# Nanobody substitutions against a ferric siderophore reductase

The binding site on this gammaproteobacterial NADPH-dependent ferric siderophore reductase posed a mixed chemical problem. Its strands and loops placed nonpolar side chains among basic and acidic ones, so a binder had to cover the oily surface while leaving charged groups paired or exposed to water.

Target sequence: MIRLFRSRELPGETQAPVIEQVRHELRMRRLRVKDRQQLTPNMIRIVLEGDDLKGFTSQSPDDHVKVFLPQVSGEPAKRDYTPRRFDAQNNELTLDFAVHDAGPATAWAMLAQPGDWIDIGGPRASQKISGDIRHWLLIGDETALPAIARRIEELGNDDQVTALVSIAEDGDQQTFSSRAVLDSHWLTRESSARTDAIIEHLNSLALPPQTFCWIAGESSMVRSVRQYLLNERGISKPWIKASGYWKEGHADSAEHNL

Starting nanobody (VHH): EVQLVESGGGVVQPGGSLRLSCAASGFTLGDYIMYWYRQAAGIERELIASISSEGGKIYVDSVKGRFTISRDNSENTMYLQMNSLRAEDTGLYYCARILPGYSSGDWFYFYWGQGTLVTVSS

Predicted complex (target, then binder):
Amino acid sequence: MIRLFRSRELPGETQAPVIEQVRHELRMRRLRVKDRQQLTPNMIRIVLEGDDLKGFTSQSPDDHVKVFLPQVSGEPAKRDYTPRRFDAQNNELTLDFAVHDAGPATAWAMLAQPGDWIDIGGPRASQKISGDIRHWLLIGDETALPAIARRIEELGNDDQVTALVSIAEDGDQQTFSSRAVLDSHWLTRESSARTDAIIEHLNSLALPPQTFCWIAGESSMVRSVRQYLLNERGISKPWIKASGYWKEGHADSAEHNL
Amino acid sequence: EVQLVESGGGVVQPGGSLRLSCAASGFTLGDYIMYWYRQAAGIERELIASISSEGGKIYVDSVKGRFTISRDNSENTMYLQMNSLRAEDTGLYYCARILPGYSSGDWFYFYWGQGTLVTVSS
Repeated sequence: MIRLFRSRELPGETQAPVIEQVRHELRMRRLRVKDRQQLTPNMIRIVLEGDDLKGFTSQSPDDHVKVFLPQVSGEPAKRDYTPRRFDAQNNELTLDFAVHDAGPATAWAMLAQPGDWIDIGGPRASQKISGDIRHWLLIGDETALPAIARRIEELGNDDQVTALVSIAEDGDQQTFSSRAVLDSHWLTRESSARTDAIIEHLNSLALPPQTFCWIAGESSMVRSVRQYLLNERGISKPWIKASGYWKEGHADSAEHNL
Repeated sequence: EVQLVESGGGVVQPGGSLRLSCAASGFTLGDYIMYWYRQAAGIERELIASISSEGGKIYVDSVKGRFTISRDNSENTMYLQMNSLRAEDTGLYYCARILPGYSSGDWFYFYWGQGTLVTVSS
């Protein structure tokens, strides 16, 4: 009888993904709105500028900054947003605001004009994903779309990526800038059936070996899609990163690393 | 050690003026966003005004045109000039700075001074 190795996994897998956290100096910055653009019916792009961006860094597409939004009373509301693009040469930071609720960040973005000020903090850290990833599967709603778009832009010629994005209306589709081989799928919500539509579409997609699944958006959708990938498609835990960016019916809710 | 000490509060009649001071120690005030808040009895603190490291100023609508935030970096002191005071301006006035919180779920927390009381009454 052979002597069995201890309870670890058997060798023979390609290198599974590793997520390394890189800490950053956590700073508050007051920035000025340089430009406001309605990208799609439900996405507002704000370009922020200022010398206070000196030393700003964001090393992963799914990093978060805190946007501080004054309220009638109490401390400012704090909301997580993706640093969609940072131009160090011009000291410009781009944030994209999904219009998906009546929260203070959405209200601010809808009324913002050049010259307005806003305070942001962070990012606190970047989570850098490495490993033998051959294919990226990026799943989300409008709140995840900025991170999805940034990930696609940062992939190279030898990468493959599939994006599966739930949107409120057909006009919310975007064109991604990609060097990678890109296959994008847009699912327009007709009612509250977001999760079922995503899972049904995933049933028809091939998931080749070494697919990294990145899921973000509304928390219950993220949980259900993650469980589907684990239980029905045989994806192992190191190949999934799932984050709840918001929760239906709850202000200021986020669940990271589900 | 970060410290913030407010002063200049007092009793004034409606229409009067006061100048509040916030003396900072343990950090260079001009390198950070600084805030003035006020708290009326039984109410949460509310933002009044703030000033950035680059001198950008924000005021809430209820004080625009009446209050002026400023700072003197050589004195490491922030000021709030309050003119045309009204009864609803009565409250405890705090200066504040946001500090990073690295250990728990919150990235940032407010650090408050002790407050200085402003009473506007006839």

All structures and binding outcomes described here were computed, and none was measured. Residues are numbered sequentially along each chain, without an antibody numbering scheme.

In the starting model, the nanobody's CDR3 loop lay across target L26, M28 and F68, while CDR1 and CDR2 gathered around target R30. Framework residues met the target loop containing G74 and E75. Each round modified the best design so far.

## Round 1: S103D

S103D introduced a negative charge at a CDR3 serine that had no stable contact with the target. The variant was predicted to bind more strongly than the starting design, and the substitution was kept.

D103 made no stable contact either, but binder Y102 gained a backbone hydrogen bond to target R124, and binder D106 settled against target K78. The benefit may have been indirect, arising from loop shape or attraction to this basic region.

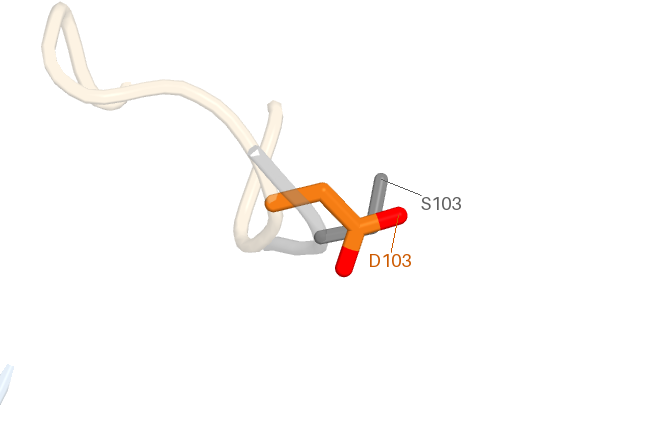
S103D, with the old side chain gray and the new one orange; target residues, blue in the close-ups, are too distant to appear here. Throughout, dashed lines are the polar contacts of just the one model drawn; the text goes by what most predictions agree on, which may be fewer bonds.

## Round 2: I33T/P100V

I33T/P100V replaced a CDR1 isoleucine resting against target M28 and R30 and a CDR3 proline touching target L26. Predicted affinity fell sharply relative to the best design so far.

The variant could not be placed reliably on the target. Lost nonpolar contact at position 33 and a looser CDR3 were both plausible causes, which this round could not separate.

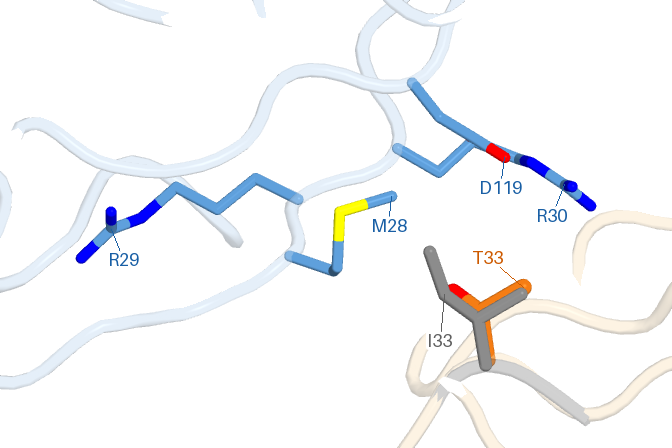
I33T overlaid on the earlier pose, with target M28, R29, R30 and D119.

## Round 3: S50G

S50G removed a CDR2 hydroxyl that hydrogen-bonded to target R30. With glycine in place, the binder was predicted to fall far short of the best design so far.

No dependable pose emerged. Glycine cannot supply the side-chain hydrogen bond and also makes the backbone more flexible, either of which could have disrupted the fit around R30.

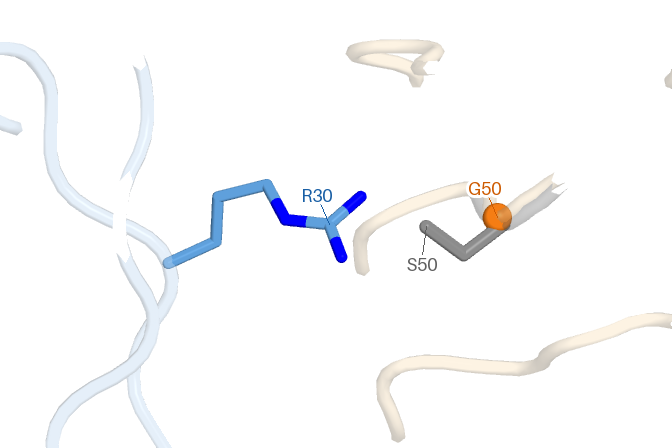
S50G overlaid on the earlier pose, beside target R30.

## Round 4: I33E/W107Y

I33E/W107Y altered the isoleucine against target M28 and R30, together with a CDR3 tryptophan that contacted target L26, H64 to K66 and G122 to R124. This binder was predicted to bind much more weakly than the best design so far.

Its position on the target was uncertain. Glutamate may have been costly to bury beside M28, and tyrosine may have covered too little of the tryptophan's site.

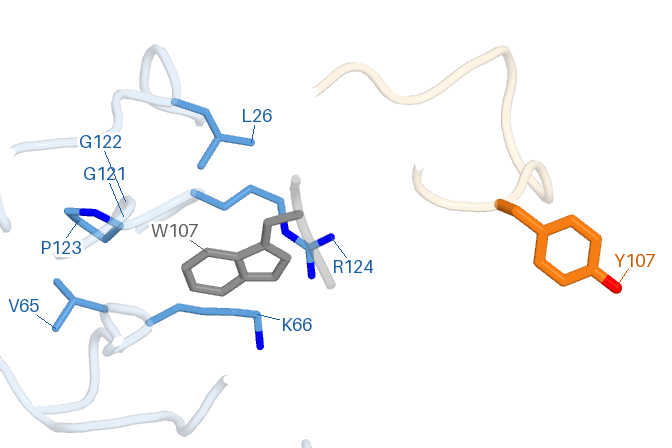
W107Y overlaid on the earlier pose, among target L26, V65, K66 and G121 to R124.

## Round 5: I33W/Y102H

I33W/Y102H enlarged the residue beside target M28 and R30 and replaced a CDR3 tyrosine. That tyrosine lay against target L26, hydrogen-bonded to the L26 backbone and used its own backbone to bond with target R124. Computed affinity dropped far below that of the best design so far.

The model gave no trustworthy arrangement. Crowding at position 33 or the shorter reach of histidine could have been responsible.

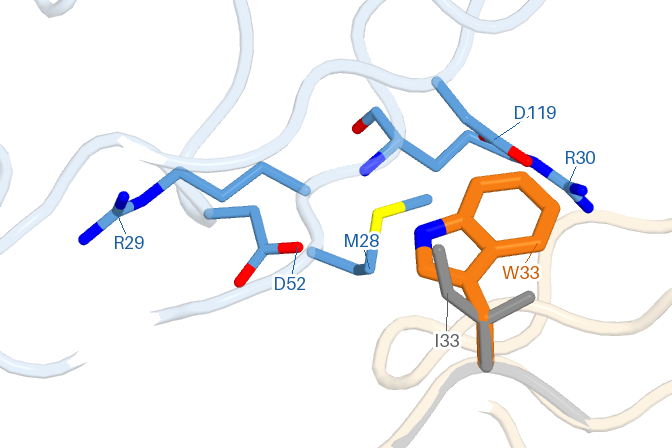
I33W overlaid on the earlier pose, with target M28, R29, R30, D52 and D119.

## Round 6: I33R/Y102W

I33R/Y102W again changed the isoleucine at target M28 and R30 and the tyrosine at target L26 and R124. With this pair in place, the binder greatly underperformed the best design so far in the prediction.

The pose shifted. Binder R33 formed a salt bridge with target E25 but lay against the like-charged R27, while binder W102 met target R23, R124 and A125. Binder Y35 and E46 found new partners in target M28 and R30, respectively. These gains apparently failed to offset the lost hydrogen bonds from binder Y35, R45 and S50 to target D119, G74 and R30.

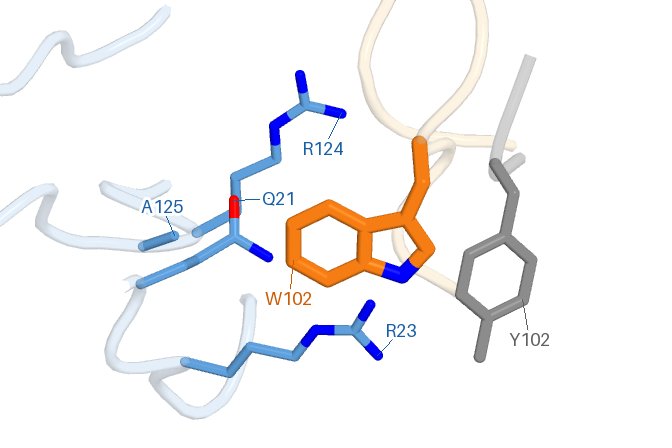
Y102W with the old binder overlaid on the new pose, near target Q21, R23, R124 and A125.

## Round 7: F108M

F108M replaced a CDR3 ring nestled among target L26, R27, M28, F68 and G121. The variant was expected to bind far more weakly than the best design so far.

No reliable pose was obtained. Because methionine is also nonpolar, the result suggested that this site depended on the flat, rigid shape of phenylalanine as well as its hydrophobicity.

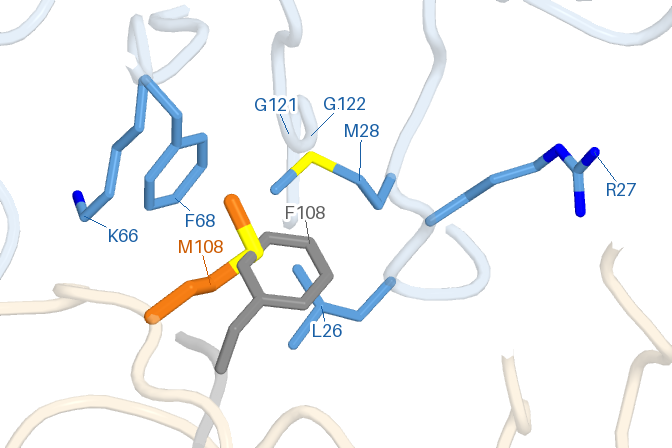
F108M among target L26, R27, M28, K66, F68, G121 and G122.

## Round 8: I33T

I33T alone placed a smaller, more polar side chain where isoleucine met target M28 and R30. Modelled affinity decreased steeply relative to the best design so far.

The binder's placement was unresolved. I33T was thus sufficient for a large loss, probably through poorer nonpolar packing, while the effect of P100V in round 2 remained unknown.

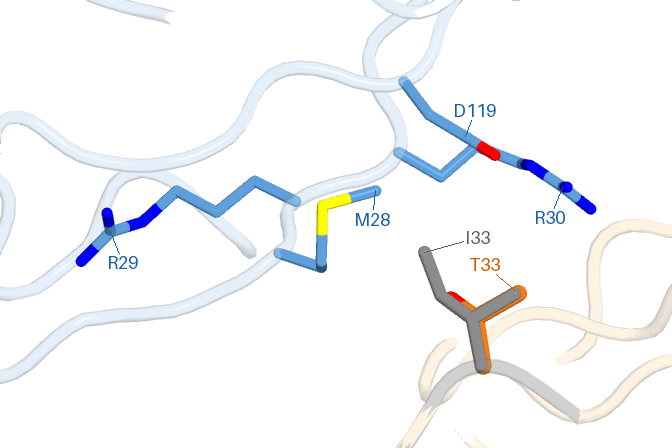
The single substitution I33T overlaid on the earlier pose, with target M28, R29, R30 and D119.

## Round 9: D106A/F108W

D106A/F108W trimmed an aspartate touching target K78 and enlarged the ring beside target L26, M28 and F68. With both in place, the binder was predicted to perform much worse than the best design so far.

New contacts could not be assigned with confidence. Tryptophan may have fitted the phenylalanine site poorly, but removing the acid near K78 could also have contributed.

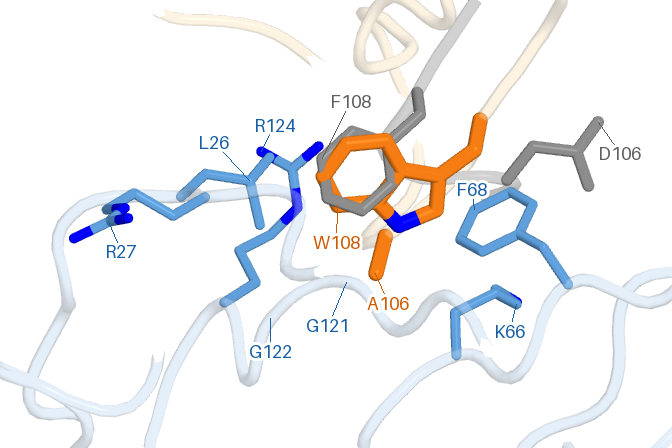
D106A/F108W with target L26, R27, K66, F68, G121, G122 and R124.

## Round 10: G101D/G105D

G101D/G105D replaced two CDR3 glycines. G101 had no lasting target contact, whereas the G105 backbone hydrogen-bonded to target K66. This binder was predicted to bind more strongly than the best design so far, and both substitutions were carried forward.

D101 only grazed target L26, and D105 retained the backbone bond, so the contacts did not explain the gain. A less flexible loop or broad attraction to nearby basic residues was possible, and neither substitution could be credited alone.

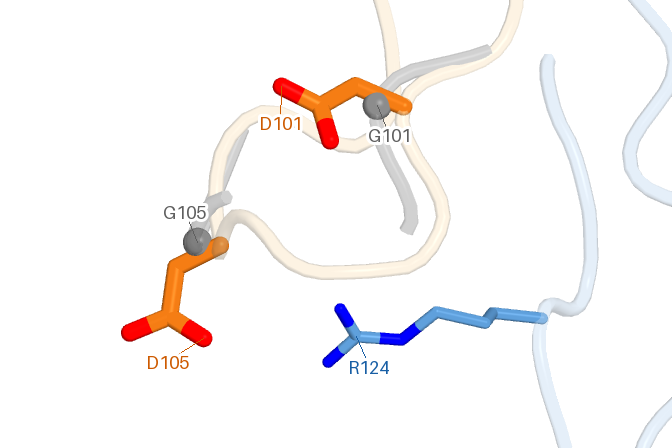
G101D/G105D near target R124.

## Round 11: D103L/F108R

D103L/F108R exchanged an aspartate that now brushed target R124 and the phenylalanine seated against target L26, R27, M28, F68 and G121. Predicted affinity was far lower than for the best design so far.

The complex had no well-defined pose. Arginine probably suited the ring's largely nonpolar site poorly, especially beside target R27, although the variant also gave up the aspartate favored in round 1.

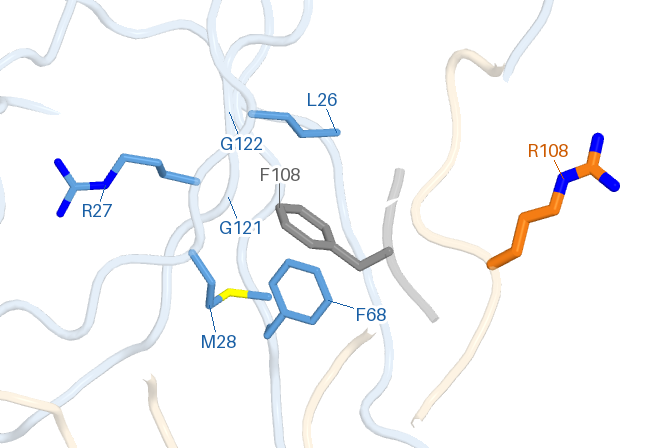
F108R overlaid on the earlier pose, among target L26, R27, M28, F68, G121 and G122.

## Round 12: D105K/F110M

D105K/F110M reversed the charge of the residue whose backbone bonded to target K66 and replaced a CDR3 ring against target E75 and P76. With these changes, the binder roughly matched the best design so far in predicted affinity, and the pair was not retained.

K105 kept the backbone bond and formed a salt bridge with target D252, which also lay near the like-charged binder D106. M110 contacted E75 but no longer P76, and binder I98 gained contact with target F68. These gains and losses may have cancelled, or each may have been small.

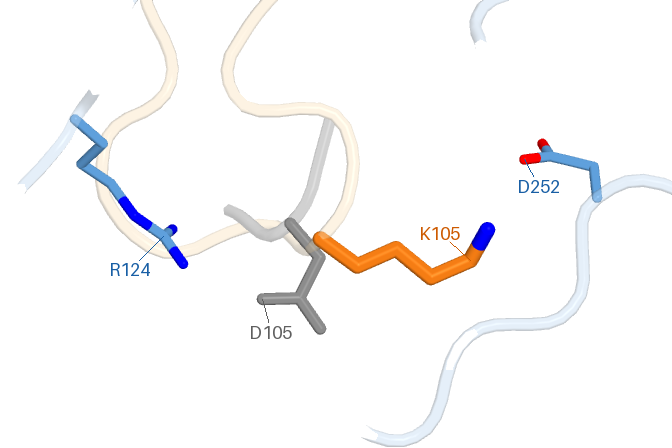
D105K with target R124 and D252.

## Round 13: W107V

W107V shortened the side chain spanning target L26, H64 to K66 and G121 to R124. The variant was computed to bind much more weakly than the best design so far.

V107 made only marginal contact with target K66. Binder I98 gained contact with target F68, and the binder F108 backbone bonded to target K78, but these apparently could not replace the broad surface of the indole ring.

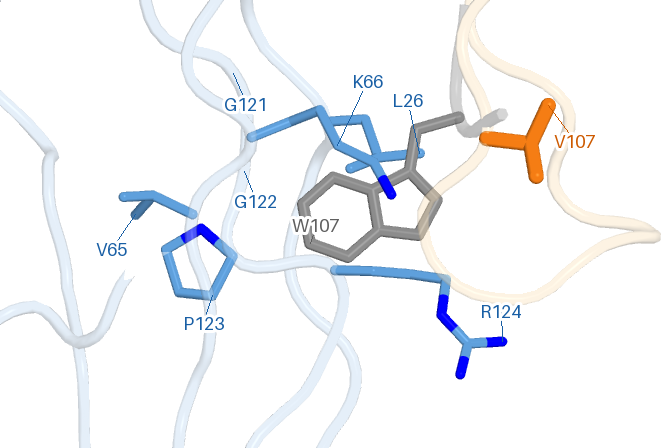
W107V among target L26, V65, K66 and G121 to R124.

## Round 14: I51L

I51L changed the branching of a CDR2 residue that scarcely reached target R30. Predicted affinity was about equal to that of the best design so far, which kept its isoleucine.

L51 remained at the fringe of R30, while binder E54 gained contact with target D52. So peripheral a position probably had little preference between these similar side chains.

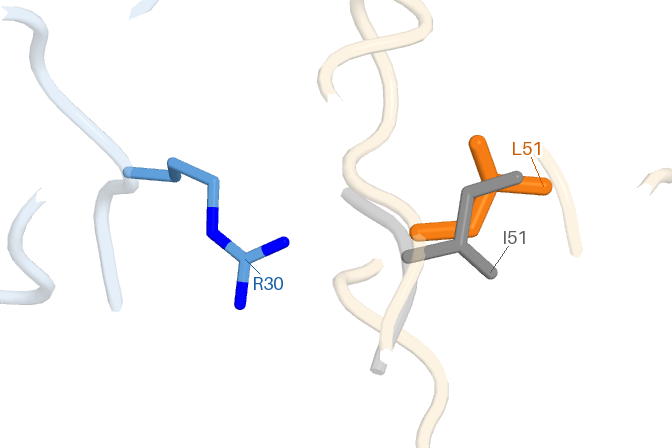
I51L beside target R30.

## Round 15: G56I

G56I added a branched nonpolar side chain to a CDR2 glycine that by then touched target R30 only lightly. With isoleucine in place, the binder was predicted to outperform the best design so far, and the substitution was kept.

I56 lay against target R30 and W117 and made a backbone hydrogen bond to R30, a bond also seen in the starting model. The gain likely came from covering the tryptophan ring and the arginine's hydrocarbon stem alongside binder I58.

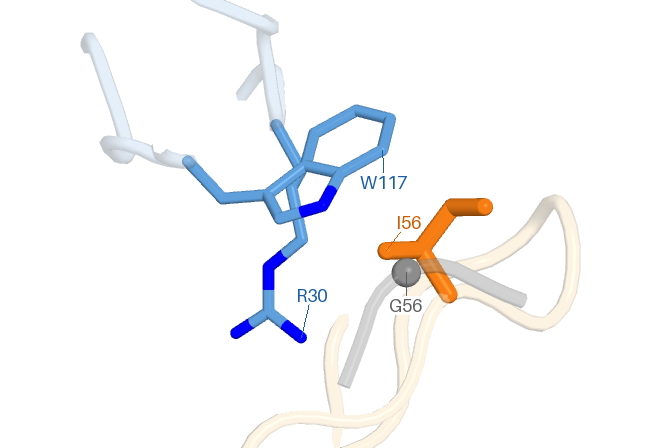
G56I with target R30 and W117.

## The design with G56I/G101D/S103D/G105D

The best design overall carried G56I/G101D/S103D/G105D. It was predicted to bind far better than the start, and its interface was modelled with confidence.

Final sequence: EVQLVESGGGVVQPGGSLRLSCAASGFTLGDYIMYWYRQAAGIERELIASISSEGIKIYVDSVKGRFTISRDNSENTMYLQMNSLRAEDTGLYYCARILPDYDSDDWFYFYWGQGTLVTVSS

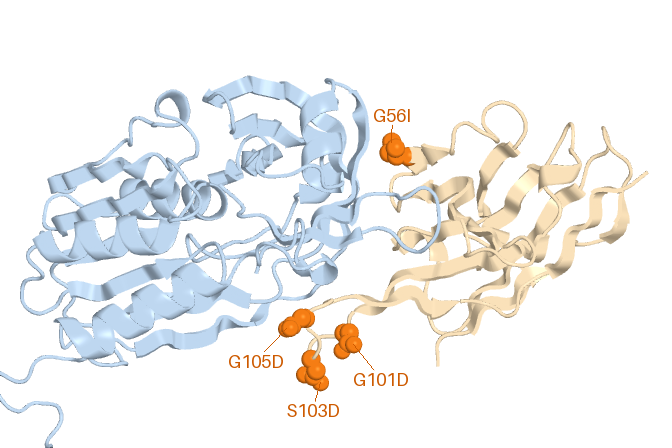
The whole final complex, with the target pale blue, the binder pale orange and side chains that differ from the start as orange spheres.

## What the predictions favored

The predictions favored an aromatic core in CDR3, with W107 spread over target H64 to K66 and G122 to R124, and F108 fitted against target L26, M28 and F68. Around target R30, they favored a medium-sized nonpolar side chain at binder position 33, a small hydrogen-bonding one at 50 and an isoleucine at 56 that also reached target W117.

Aspartate was favored at binder position 103 and jointly at 101 and 105, although 105 bonded through its backbone and accepted lysine in combination with F110M. Binder Y102 and D106 hydrogen-bonded to target L26 and formed a salt bridge with target K78, respectively, but neither was varied alone.

The clearest changes to avoid were shrinking W107 to valine, removing the ring of F108, making I33 smaller and more polar, and stripping the side chain from S50, since each alone caused a large predicted loss. Charged or bulkier residues at 33 and 108, and tyrosine at 107, also appeared in poorly ranked variants, though always with a second substitution.